Engineer: The target is a bacterial CHRD domain-containing protein: MTVSLGQQNGSGESGSATLTKVGDRTKVVINLQSSSATAISQPAHIHKGSCAKLDPTPQYALTNVRVGKSTTTVNVKLDDLRKGSYAINVHKSMADLKTYVACGDIGSAKPSPSGGSGGYKY

The starting nanobody, numbered sequentially along its chain, is: QVQLVESGGGLVRTGGSLRLSCAASGSVDSSYVFKWYRQAPGLQREWIATIINNDETGYASSVEGRFTGSRENEETVYLYLNNLEPEDTAVYYCEVSRWWDDPDYWGQGTQVTVSS

Structure prediction before any mutation:
Amino acid sequence: MTVSLGQQNGSGESGSATLTKVGDRTKVVINLQSSSATAISQPAHIHKGSCAKLDPTPQYALTNVRVGKSTTTVNVKLDDLRKGSYAINVHKSMADLKTYVACGDIGSAKPSPSGGSGGYKY
Amino acid sequence: QVQLVESGGGLVRTGGSLRLSCAASGSVDSSYVFKWYRQAPGLQREWIATIINNDETGYASSVEGRFTGSRENEETVYLYLNNLEPEDTAVYYCEVSRWWDDPDYWGQGTQVTVSS
Repeated sequence: MTVSLGQQNGSGESGSATLTKVGDRTKVVINLQSSSATAISQPAHIHKGSCAKLDPTPQYALTNVRVGKSTTTVNVKLDDLRKGSYAINVHKSMADLKTYVACGDIGSAKPSPSGGSGGYKY
Repeated sequence: QVQLVESGGGLVRTGGSLRLSCAASGSVDSSYVFKWYRQAPGLQREWIATIINNDETGYASSVEGRFTGSRENEETVYLYLNNLEPEDTAVYYCEVSRWWDDPDYWGQGTQVTVSS
């Protein structure tokens, strides 16, 4: 499944995460684009909640985003992430963990066998 | 409610090593993040390390590769200072805070002096 990562706090950073089932675990691949070139290593985690109301304490660590990419296999089932309320969150830096730069809700992109309203978005 | 005590500073020759310790008193658990800062005479306090856990650490470029942080338990972190140079001379401070908590707790600092 693909999770859209929207910028936070005017960061200019956005992109996507791809979540793939690997047995009872989940492979998470982050691809992040920036309006400015950056070589900073940016911490990333899965948190409980949504991007609008995020539990600030991370639940699962992801590898830091470096040159726009992070790849991690986390010890949690993809179905459990989809059924729960979780978000992928990228922090500004190891020096500033409280400022968020990109976030995306897991499970907000539900499979739909019938079309939803064209003008209504979740 | 949290108090921090840094220790392990001292005088060391260029190329030497030290281990700094930061011990928290109070109810510090895994939701707390430790950071190390330093302040040289006449300069602003500089962030040098963050220790979330032993698999999640980060360092300022000025010390990366020479300094290594570790978390012994929920209440104690170390900073290993290797290949020290005179420009590493500073008061080293430990800081702890929760991910959501704005009050940062700081220690009194420990002096590191590197002689040529």

Analyst: None of these binders has been made or tested, so all structures and binding effects are predictions.

Engineer: Does the T50G, D104E mutant weaken or strengthen association with the target?

Analyst: It is predicted to weaken it. The binder's Thr50 in CDR2 rests against target Met94 and hydrogen-bonds to its backbone, whereas glycine only grazes it. In CDR3, Asp104 forms a salt bridge with target Lys98 that the longer glutamate loses despite its matching charge. Either loss could be responsible, and the starting design remains the baseline.

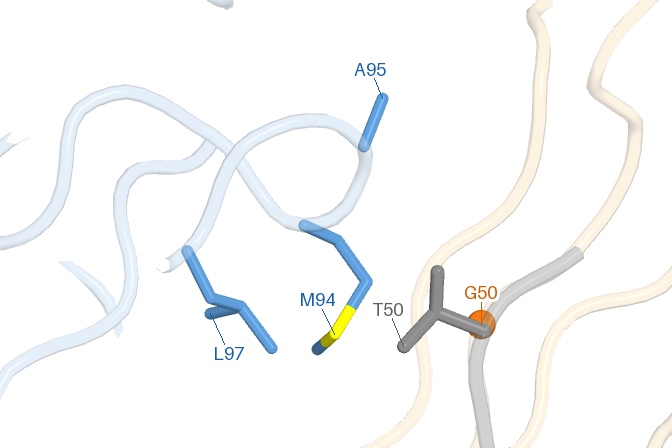
T50G near target Met94, Ala95 and Leu97, with the old side chain gray, the new residue orange and the target blue. Here and below, any dashes link polar atoms that lie close in one sampled model; a bond that most other predictions lack is treated as absent in the text.

Engineer: If the binder carried R98V and W99L, would binding get stronger?

Analyst: No, predicted binding weakens sharply. The binder's Trp99 in CDR3 lies against target His45, Pro56, Thr57, Pro58, His91 and Leu97. Leucine only brushes target Pro56 and Lys98, and the binder shifts position. Val98 also loses the arginine's faint contact with that lysine. Removing the broad aromatic ring probably matters, though the two mutations are not separated.

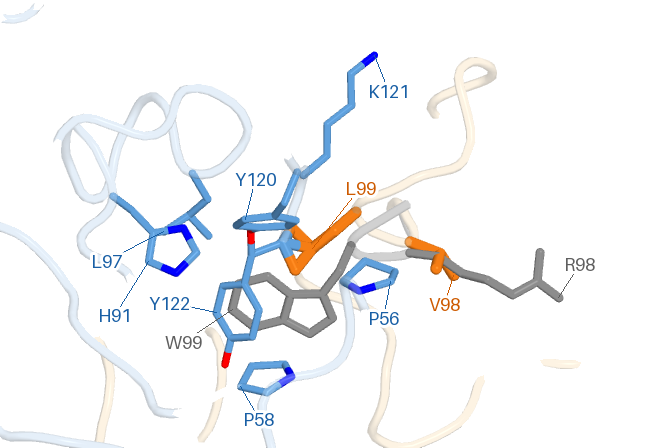
R98V and W99L, with target residues including Pro56, Pro58, His91 and Leu97.

Engineer: True or false: V33I with G58R strengthens binding.

Analyst: False; modelled binding gets much weaker. In the baseline, Val33 in CDR1 meets target Leu97, and Gly58 in CDR2 just reaches target Met94. The mutant cannot be placed reliably, so there are no new contacts to explain the result. A long, charged arginine may be hard to fit where there was no side chain.

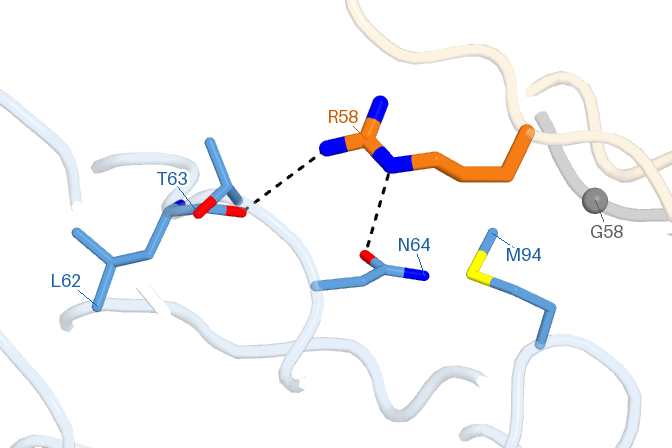
G58R beside target Leu62, Thr63, Asn64 and Met94.

Engineer: Can you tell me whether D102E with P103R improves or worsens binding?

Analyst: It improves predicted binding, and both CDR3 mutations enter the baseline. Binder residue 102 skims target Lys98 before and after, and 103 has no lasting contact either way. Nearby, the binder's Arg98 gains a backbone hydrogen bond to target Lys98, while its Asp104 loses the salt bridge and its Trp99 leaves target His45. These mixed changes do not readily explain the gain.

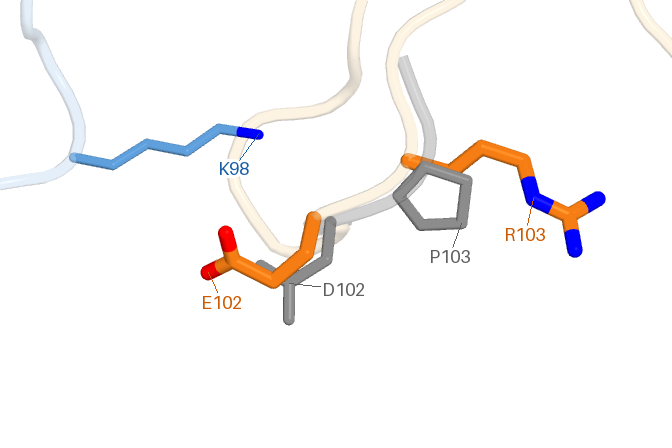
D102E and P103R with target Lys98.

Engineer: Does the S31T, W100G mutant enhance binding?

Analyst: Yes, it is predicted to, so both mutations join the baseline. The binder's Trp100 leans on target Pro56, which glycine hardly reaches, while Thr31 in CDR1 picks up a light touch on target Thr57. The salt bridge from binder Asp104 to target Lys98 returns, and binder Arg98 loses its backbone bond. Glycine may let CDR3 settle more comfortably, but neither mutation can take sole credit.

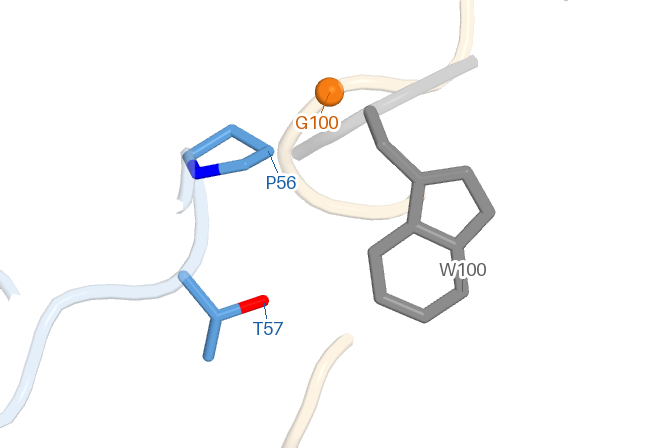
W100G beside target Pro56 and Thr57.

Engineer: Does V33W with W99L weaken or strengthen the association?

Analyst: It greatly weakens the computed association. The binder's Trp33 keeps valine's contact with target Leu97 and adds Lys98. Leu99 gives up tryptophan's contacts with target Thr57, Pro58, His91 and Leu97, settling against the target's Pro56, Lys98 and Tyr100. A tryptophan added in CDR1 apparently cannot replace the one removed from CDR3.

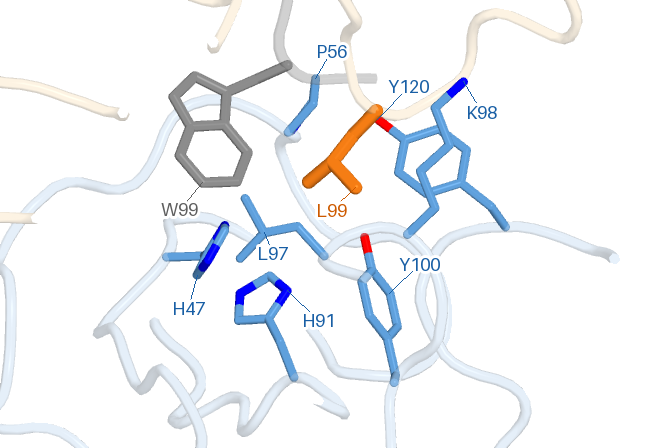
W99L, with target residues including Pro56, His91, Leu97, Lys98 and Tyr100.

Engineer: If the binder carried T50L and D101Y, would it bind more strongly?

Analyst: No, predicted binding stays about the same, and the baseline stands. The binder's Leu50 loses threonine's hydrogen bond but contacts target Met94 and Leu97, while its Val33 and Ile52 lose their hold on that patch. Tyr101 drops the backbone hydrogen bond that Asp101 makes to target Lys98, and binder Glu56 gains packing against target His45. The new packing may offset the losses.

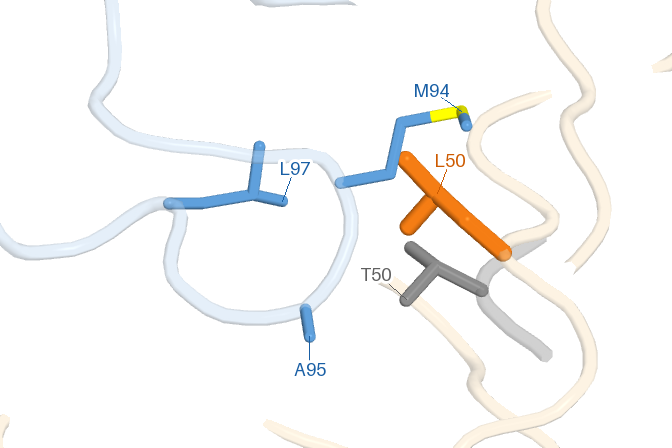
T50L near target Met94, Ala95 and Leu97.

Engineer: True or false: V33I with T57K strengthens binding.

Analyst: False; modelled binding is essentially unchanged, and neither is kept. The binder's Ile33 meets target Leu97 as valine does, and its residue 57 in CDR2 only grazes target Met94 either way. Since isoleucine is tolerated here, G58R is the likelier cause of the earlier large drop with V33I.

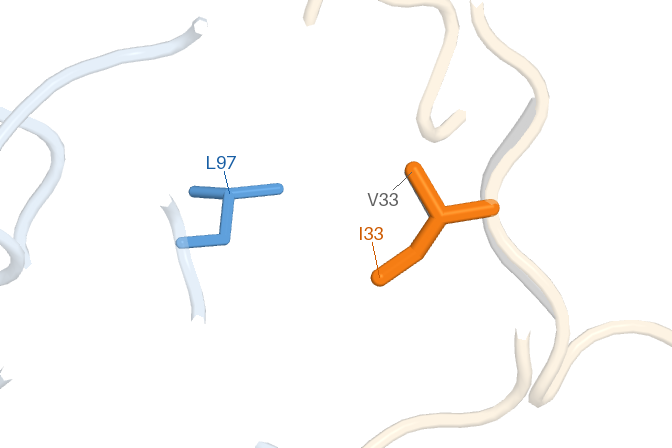
V33I beside target Leu97.

Engineer: Can you tell me whether E56D with G58M improves or worsens binding?

Analyst: It worsens predicted binding. The binder's Asp56 preserves glutamate's hydrogen bond to target His45 and its contact with Ala61. Met58 adds packing against target Pro43 and Met94, and binder Trp99 reaches target Pro56. However, binder Thr50 and Ile52 stop packing against Met94, and Val33 leaves target Leu97. The new methionine may compete with contacts that serve the interface better.

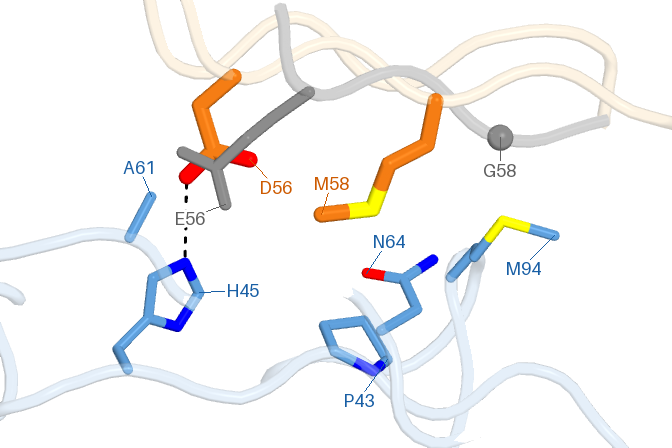
E56D and G58M among target Pro43, His45, Ala61, Asn64 and Met94.

Engineer: Does the G58S, W99Y mutant enhance binding?

Analyst: No, it is expected to reduce binding severely. No dependable arrangement of the complex emerges, so the new contacts are unknown. Tyrosine is aromatic, but may be unable to span target Thr57, Pro58, His91 and Leu97 as tryptophan's double ring does. Serine in place of the binder's Gly58 could also contribute.

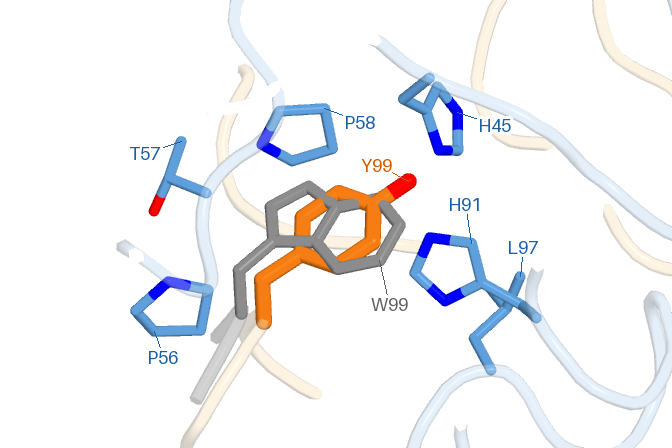
W99Y among target His45, Pro56, Thr57, Pro58, His91 and Leu97.

Engineer: Does K35W with I52E weaken or strengthen the association?

Analyst: It weakens it greatly in the prediction, leaving no trustworthy placement. In the baseline, Lys35 in CDR1 hydrogen-bonds to the backbone of target Ala95, and Ile52 in CDR2 covers target Met94 and Leu97. One mutation replaces a flexible hydrogen-bond donor with a bulky ring, and the other puts a charge beside nonpolar side chains. Either could plausibly disrupt the site.

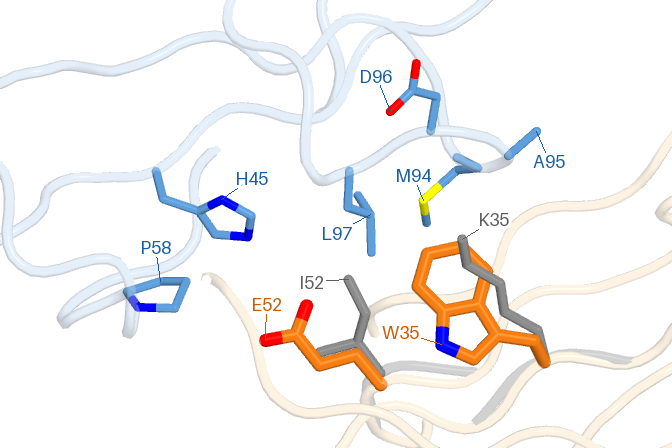
K35W and I52E laid onto the baseline pose, with target residues including Met94, Ala95 and Leu97.

Engineer: If the binder carried G100V and D104V, would binding get stronger?

Analyst: No, it is predicted to weaken instead. The binder's Val100 makes fuller contact with target Pro56, and its Trp99 regains target His45, but uncharged Val104 cannot form the salt bridge to target Lys98. The extra packing seems too little to make up for losing that bridge, glycine's flexibility, or both.

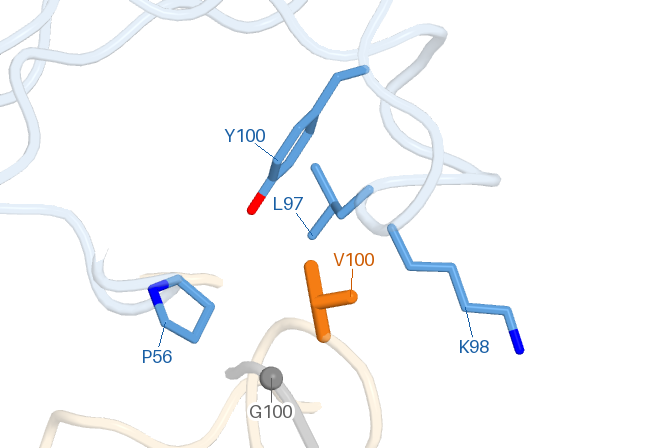
G100V near target Pro56, Leu97, Lys98 and Tyr100.

Engineer: True or false: K35P with D101V strengthens binding.

Analyst: False; computed binding gets far weaker. The binder's Pro35 loses lysine's hydrogen bond to target Ala95, and its Val101 trades the backbone bond to target Lys98 for contact with Pro56. Binder Val33 also comes off target Leu97, and the Asp104 salt bridge disappears. Proline may distort the strand it occupies, which could account for the wider losses.

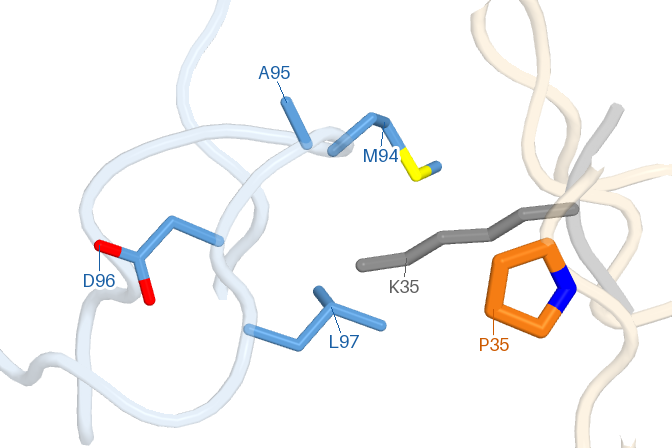
K35P near target Met94, Ala95, Asp96 and Leu97.

Engineer: Can you tell me whether V33G with D104R improves or worsens binding?

Analyst: It worsens modelled binding. Gly33 has no side chain to meet target Leu97, and Arg104 puts a positive charge where aspartate pairs with target Lys98. Neither keeps a stable contact. The binder's Ile52 also loses target Met94, and its Asp101 loses the backbone bond to Lys98, so both nonpolar and polar losses may contribute.

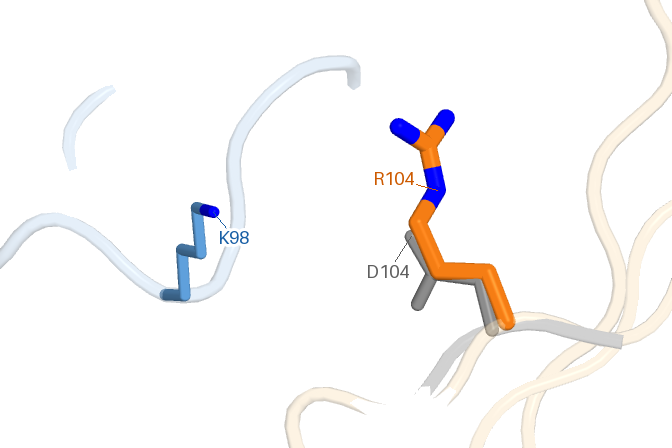
D104R with target Lys98.

Engineer: Does the S97G, D101S mutant enhance binding?

Analyst: No, predicted binding is about the same, so the baseline holds. The binder's Ser97 in CDR3 has only a glancing contact with target Lys98 to lose. Ser101 keeps aspartate's backbone hydrogen bond to that lysine, which suggests the bond does not need an acidic side chain.

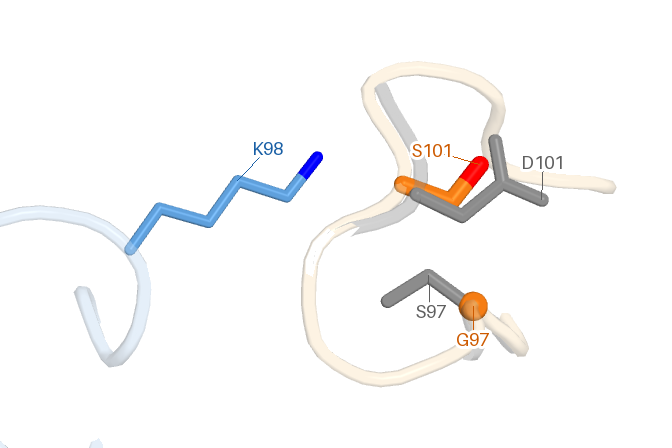
S97G and D101S with target Lys98.

Engineer: Does E56P with D101Y weaken or strengthen the association?

Analyst: It is predicted to weaken it. The binder's new Pro56 loses glutamate's hydrogen bond to target His45 and contact with Ala61, and merely brushes Met94. Binder Asp55 takes over bonding to His45, but Ile52 slips off target Met94. Tyr101 keeps the backbone bond to target Lys98 and also appears in an earlier neutral mutant, so proline is the likelier cause.

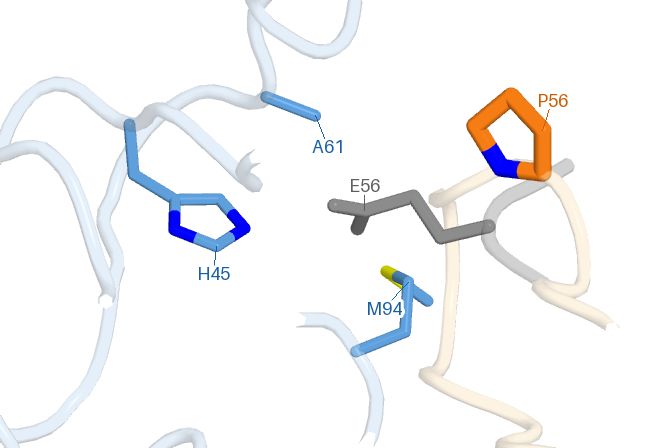
E56P near target His45, Ala61 and Met94.

Engineer: Which design comes out best overall?

Analyst: The one carrying S31T, W100G, D102E and P103R. It is predicted to bind far better than the start, with a confidently modelled interface: QVQLVESGGGLVRTGGSLRLSCAASGSVDSTYVFKWYRQAPGLQREWIATIINNDETGYASSVEGRFTGSRENEETVYLYLNNLEPEDTAVYYCEVSRWGDERDYWGQGTQVTVSS

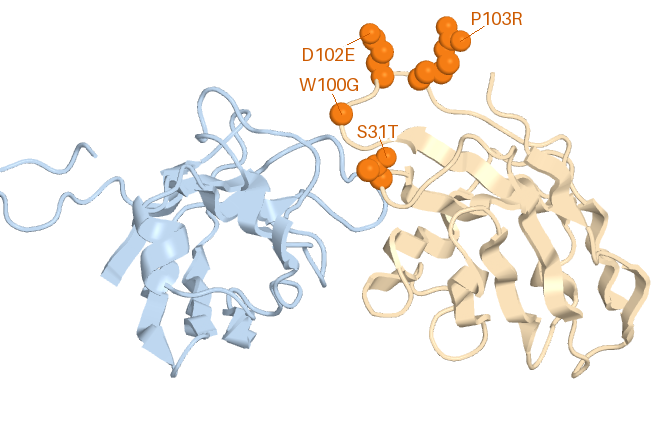
The final complex, with the target pale blue, the binder pale orange and side chains that differ from the start as orange spheres.

Engineer: What does this target want from a binder?

Analyst: The predictions favor nonpolar cover for the target loop bearing Met94, Ala95 and Leu97, supplied by the binder's Val33, Thr50, Ile52 and framework Trp47. Isoleucine at 33 and leucine at 50 appear tolerable. They also favor tryptophan at binder position 99, spanning target Thr57, Pro58, His91 and Leu97. Every mutant replacing it fares far worse, although each carries a second mutation.

Around that core, the favored polar contacts run from binder Lys35 and Thr50 to the target backbone, from Glu56 to target His45, and from Asp104 and the backbone of residue 101 to target Lys98. The predicted gains come from paired mutations at positions that end up with little direct contact, so the edges of the interface are worth varying.

The predictions argue against leucine or tyrosine at binder position 99, proline at 35 or 56, a bulky ring at 35, a charge at 52, glycine or tryptophan at 33, and replacing Gly58 or Asp104. Each of these cautions is inferred from mutations made in pairs.